Fitting a minibinder to a Phytophthora DUF7587 protein

A surface that mixes aromatic rings with charged groups poses a double problem: a binder must cover the rings without stranding a charge. The site on this DUF7587 domain-containing protein from Phytophthora is such a surface, and a 68-residue minibinder meets it chiefly through its second helix. All structures and binding effects here are computed, and none is measured.

Target sequence: MPSTTSNLVAQFECTEDQVPERLYRVRYSGNQSLKARVKPAFKSEGDFKQAVEQHLTWCSCERTPFVSLFANKDHAGTWAQRLLEHGYHDVVLLEVDASRLGSLFCVRDLVNRQGVHTTLSERMYEDEFLVLRKIPRRSVLDKTVVSLDSVTEEETASYHSSDSEATRDGDTELSRSFCALHVDGHP

Starting binder: MSLKDKALEEIQQILKDNGKDGEFKVALSEEDGKVTLVSVTKTDGPSDDPKVKQFKIQIEDYLDQFNK

Three-letter names such as Trp58 denote target residues, while binder residues are spelled out or given by position. Each mutant is built on and compared with the reference, the best design so far.

Once isoleucine 59 to methionine is in the sequence, predicted affinity is about unchanged. The isoleucine, in the second helix, rests against Trp58. Methionine only grazes that ring, but the pose shifts and asparagine 18 reaches it, perhaps compensating. The reference stays.

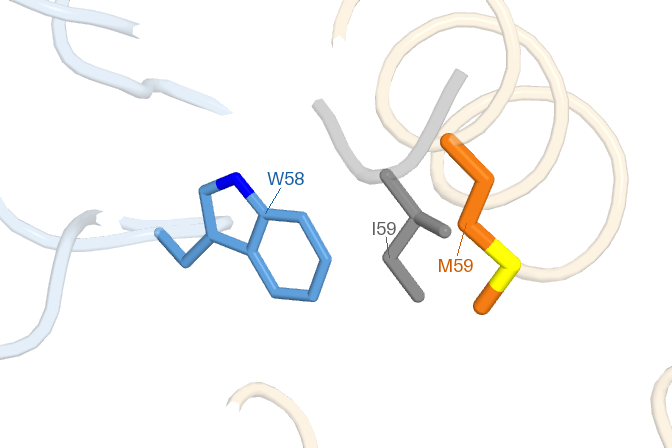
Isoleucine 59 to methionine beside Trp58, with the old side chain gray, the new one orange and target residues blue. Throughout, dashed lines are the polar contacts of just the one model drawn; only those that persist from model to model count as bonds in the text.

Lysine 53 to arginine with isoleucine 57 to alanine yields a looser binder in the model. The lysine hydrogen-bonds to the His86 backbone, and the isoleucine lies against Trp79, His86 and Tyr88. Alanine may be too small to cover these rings, but the mutant has no reliable pose to confirm this.

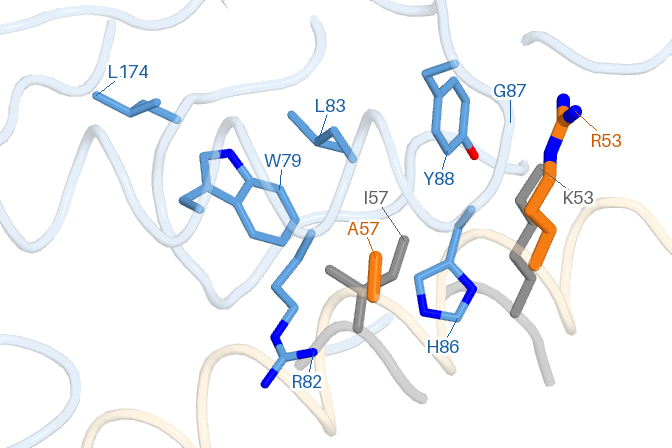
Lysine 53 to arginine and isoleucine 57 to alanine near Trp79, His86 and Tyr88.

With phenylalanine 55 to tyrosine, glutamine 58 to aspartate, aspartate 61 to asparagine and glutamine 65 to lysine, predicted binding suffers greatly. Originally, the first two touch Trp58 and the last two His75. The new aspartate could put a charge against a ring, and the lysine could repel Arg123, but the pose is too uncertain to tell.

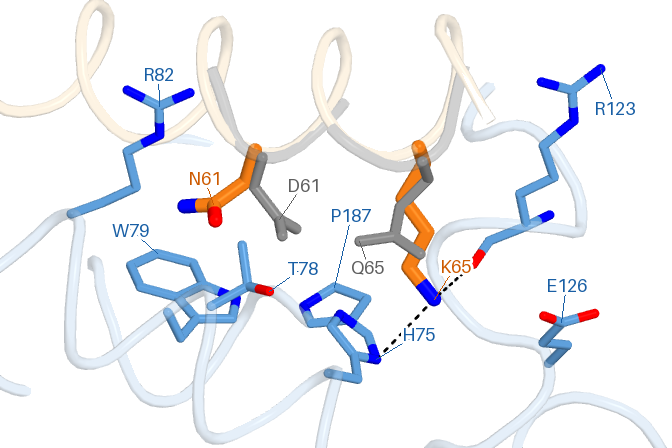
Aspartate 61 to asparagine and glutamine 65 to lysine near His75, Trp79 and Arg123.

What isoleucine 59 to glutamate with aspartate 61 to tyrosine produces is much weaker predicted binding, with no dependable pose. One replacement puts a charge where hydrocarbon meets Trp58, and the other removes the aspartate that hydrogen-bonds to His75. Either could be costly.

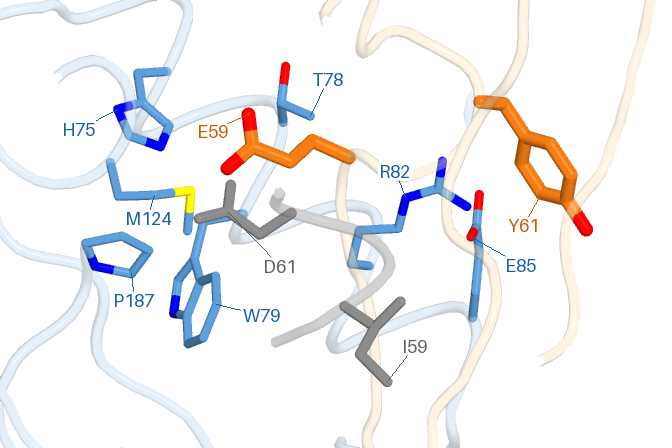
Isoleucine 59 to glutamate and aspartate 61 to tyrosine, laid onto the earlier pose, with His75, Thr78 and Trp79.

Once aspartate 17 to glutamate, isoleucine 59 to valine, glutamate 60 to arginine and glutamine 65 to phenylalanine are in place, expected affinity is far lower. Glutamate 60 lies against Arg82 and hydrogen-bonds to His86, so an arginine there might be repelled. Without a trustworthy pose, the changes facing Thr119, Trp58 and His75 remain suspects too.

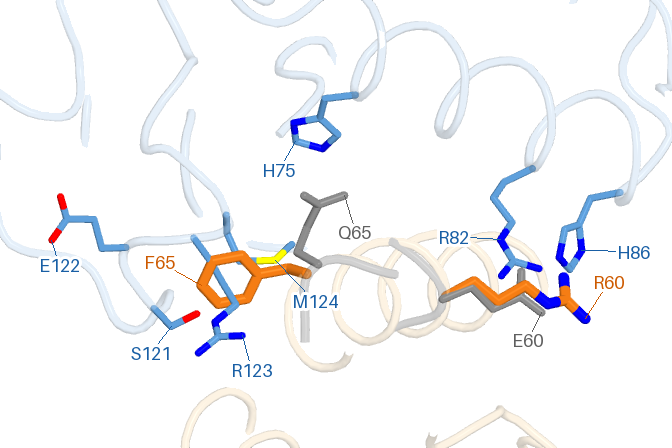
Glutamate 60 to arginine and glutamine 65 to phenylalanine, laid onto the earlier pose, near His75, Arg82, His86 and Arg123.

Lysine 53 to glutamine with glutamate 60 to aspartate gives a looser predicted binder. Both original side chains hydrogen-bond to His86, and both replacements are shorter, while glutamine also lacks the charge. No convincing pose emerges to distinguish these effects.

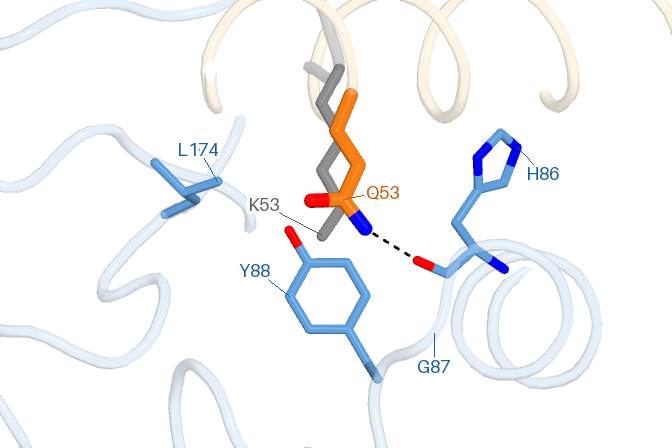
Lysine 53 to glutamine near His86 and Tyr88.

With aspartate 61 to tyrosine and glutamine 65 to methionine, predicted binding improves, and this mutant becomes the reference. The tyrosine gives up the hydrogen bond to His75 but spreads over Thr78, Trp79, Met124 and Phe178. Methionine still touches His75 and exchanges Arg123 for Met124. Broader nonpolar packing plausibly explains the pair's gain. Since tyrosine is tolerated here, glutamate 59 looks the likelier cause of the earlier loss.

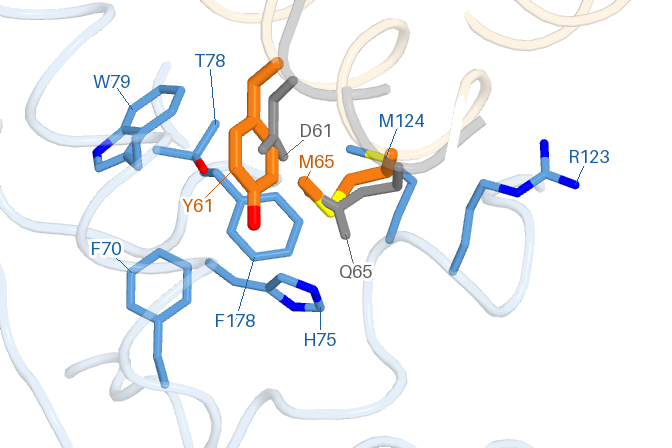
Aspartate 61 to tyrosine and glutamine 65 to methionine among His75, Thr78, Trp79, Met124 and Phe178.

Lysine 51 to isoleucine produces tighter modelled binding and is carried forward. Neither side chain, early in the second helix, touches the target consistently. Glutamine 54 gains contact with Phe178, but the contacts offer no direct explanation.

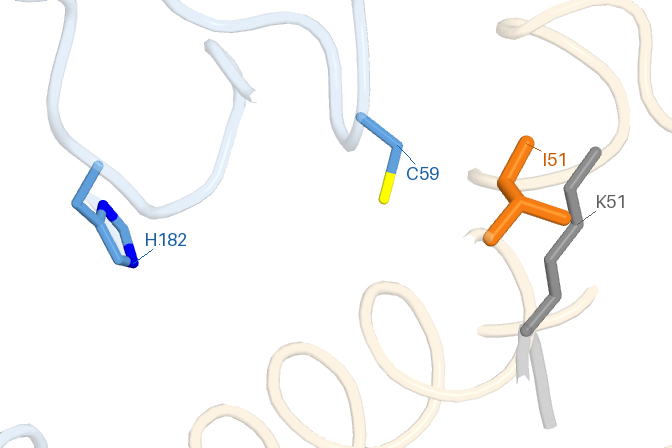
Lysine 51 to isoleucine, with Cys59 and His182.

Once asparagine 18 to phenylalanine, proline 50 to asparagine, glutamine 54 to aspartate and phenylalanine 55 to valine are introduced, predicted affinity is lower. Position 50 reaches Leu174 and the aspartate hydrogen-bonds to Tyr88. However, position 18 loses its bond to the Trp58 backbone, and valine meets Phe178 where phenylalanine covered Trp58 and Cys59. Leaving that loop less covered may outweigh the gains.

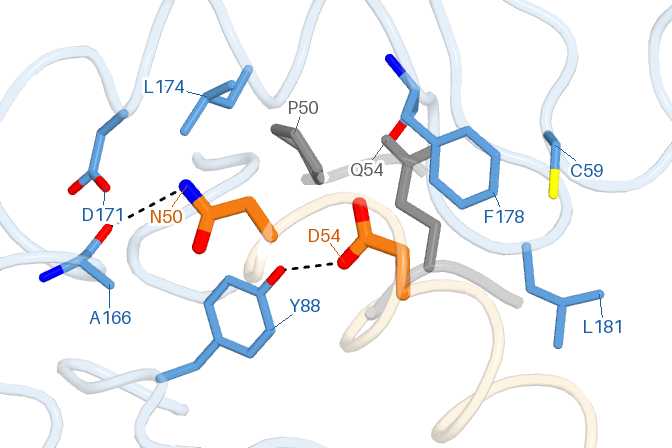
Proline 50 to asparagine and glutamine 54 to aspartate near Tyr88, Leu174 and Phe178.

Aspartate 17 to glycine with aspartate 48 to asparagine yields a tighter predicted binder, the new reference. Glycine, in the first helix, surrenders a hydrogen bond to Thr119, while loop position 48 makes no lasting contact either way. Glutamate 10 gains a salt bridge to Arg123, though tyrosine 62 leaves Trp58 and methionine 65 leaves Met124. These mixed changes do not clearly explain the gain.

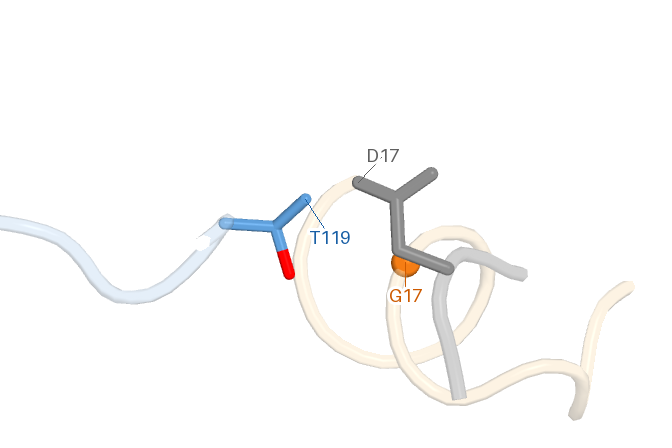
Aspartate 17 to glycine beside Thr119.

With asparagine 18 to serine and isoleucine 57 to glutamine, computed binding suffers. Serine keeps the bond to the Trp58 backbone but no longer packs against Thr57 or Trp58. Glutamine hydrogen-bonds to Tyr88 but loses Phe178, and its amide is probably a poorer fit than hydrocarbon among Trp79, His86 and Tyr88.

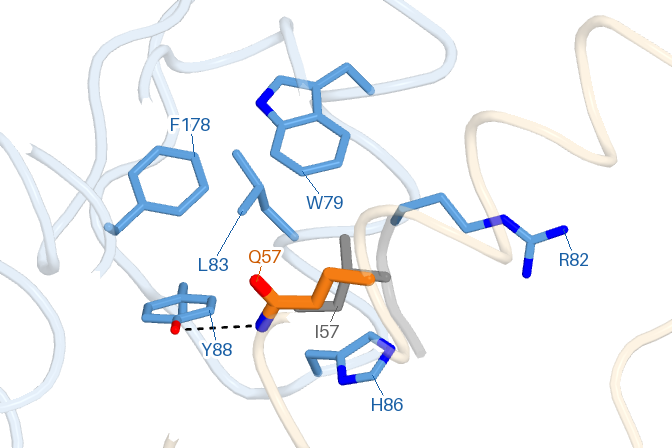
Isoleucine 57 to glutamine among Trp79, His86, Tyr88 and Phe178.

What asparagine 18 to alanine, lysine 53 to arginine, glutamine 54 to methionine and phenylalanine 55 to methionine produce is tighter predicted binding, and all are kept. Arginine retains the His86 backbone bond and adds one to Tyr88. Methionine 54 trades Cys59 and Phe178 for Tyr88 and Ser175, methionine 55 still covers Trp58 and Cys59, and isoleucine 57 gains Arg82 and Leu83. Alanine barely reaches the target. The gain may come from closer engagement around Tyr88. With arginine 53 accepted and position 18 dispensable here, both earlier losses involving position 57 point more toward that isoleucine.

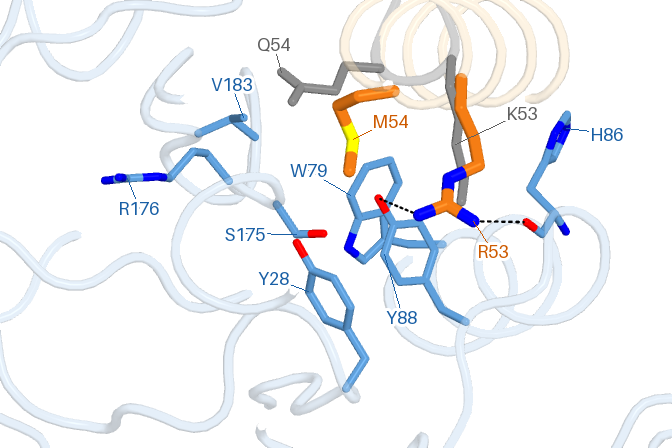
Lysine 53 to arginine and glutamine 54 to methionine near His86, Tyr88 and Ser175.

Once serine 29 to threonine and glutamate 60 to aspartate are in the sequence, expected affinity is about the same, and the reference stands. Position 29, on a strand, makes no stable contact. Aspartate preserves glutamate's salt bridge to Arg82 and hydrogen bond to His86. Either acid seems to serve, which casts suspicion on glutamine 53 in the earlier pairing, although the background has changed.

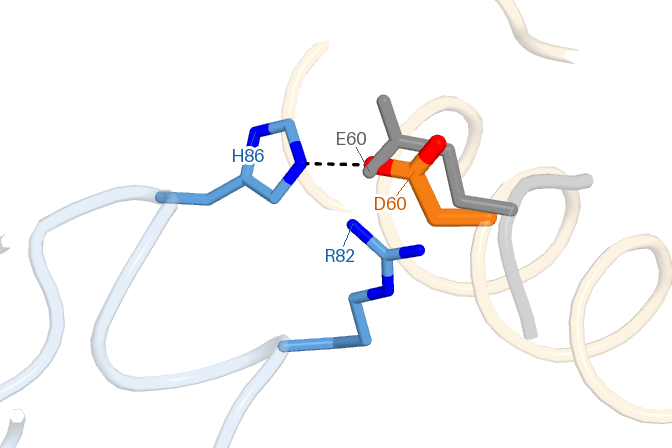
Glutamate 60 to aspartate with Arg82 and His86.

Aspartate 64 to proline with lysine 68 to glutamate yields a looser modelled binder. Positions 64 and 60 both lose their salt bridges to Arg82, and the terminal residue loses its hydrogen bond to His75. Proline, lacking a backbone hydrogen-bond donor, may also distort the second helix.

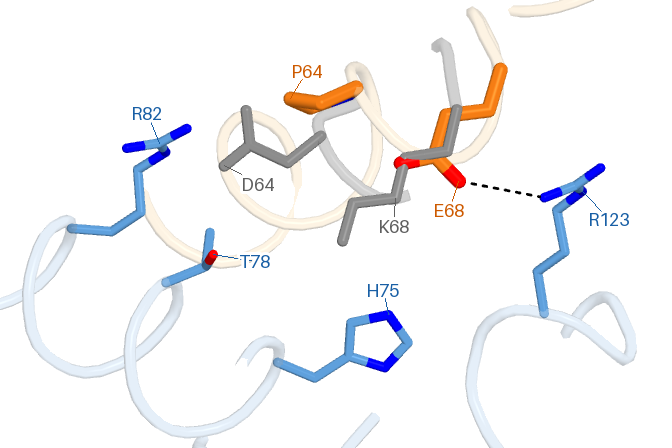
Aspartate 64 to proline and lysine 68 to glutamate near His75, Thr78 and Arg82.

With proline 50 to leucine and arginine 53 to tyrosine, predicted binding suffers. Leucine finds Phe178 where proline merely brushed Leu174. Tyrosine keeps none of arginine's hold on His86 and Tyr88, and methionine 54 also leaves Tyr88, which together probably account for the decline.

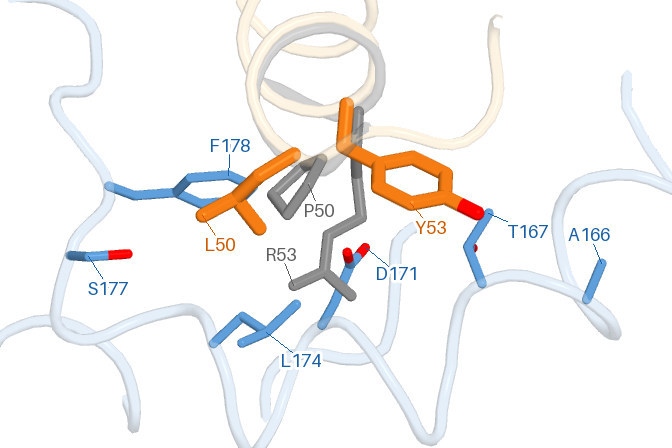
Proline 50 to leucine and arginine 53 to tyrosine near Leu174 and Phe178, with the old binder laid onto the new pose.

Alanine 18 to threonine, isoleucine 51 to tryptophan, glutamine 58 to phenylalanine and tyrosine 61 to leucine produce much weaker predicted binding. Threonine packs against Thr57 and Trp58, while the new rings extend to Cys179 and Leu181 respectively. Leucine gains Arg82 but loses His75 and Met124, and methionine 54 leaves Tyr88. The added bulk may unseat the helix, but no single cause is isolated.

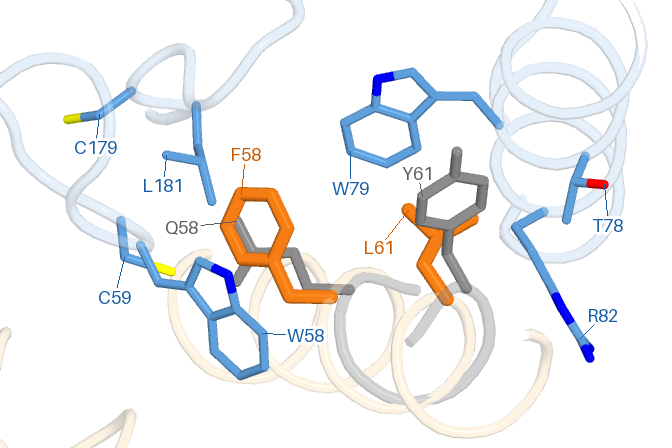
Glutamine 58 to phenylalanine and tyrosine 61 to leucine near Trp58, Thr78, Trp79 and Leu181.

The best design is therefore the reference that introduced alanine 18, arginine 53 and methionines 54 and 55. It also carries glycine 17, asparagine 48, isoleucine 51, tyrosine 61 and methionine 65. Its modelled interface is confident, and its predicted binding is far better than the starting binder's.

Final binder: MSLKDKALEEIQQILKGAGKDGEFKVALSEEDGKVTLVSVTKTDGPSNDPIVRMMKIQIEYYLDMFNK

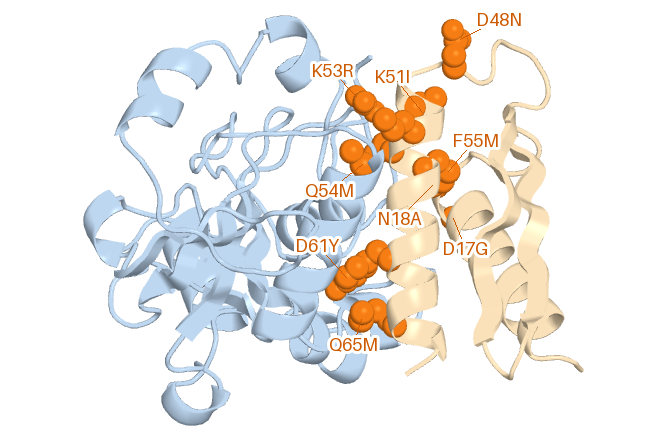
The final complex, with the target pale blue, the binder pale orange and side chains that differ from the start as orange spheres.

The predictions favor a helix with nonpolar packing and well-placed charges, though most evidence comes from combined replacements. Isoleucine 57 and tyrosine 61 cover the region around Trp79, with methionine 65 against His75 and methionine 54 against Tyr88. Isoleucines 14 and 59 and methionine 55 cover Trp58, and isoleucine is preferred to lysine at 51. Position 53 suits a long, positive hydrogen-bond donor for His86 and Tyr88, while acids at 60 and 64 pair with Arg82. The predictions disfavor mutants with a small or polar residue at 57, an acid at 58 or 59, arginine at 60, proline at 64, or large rings at both 51 and 58.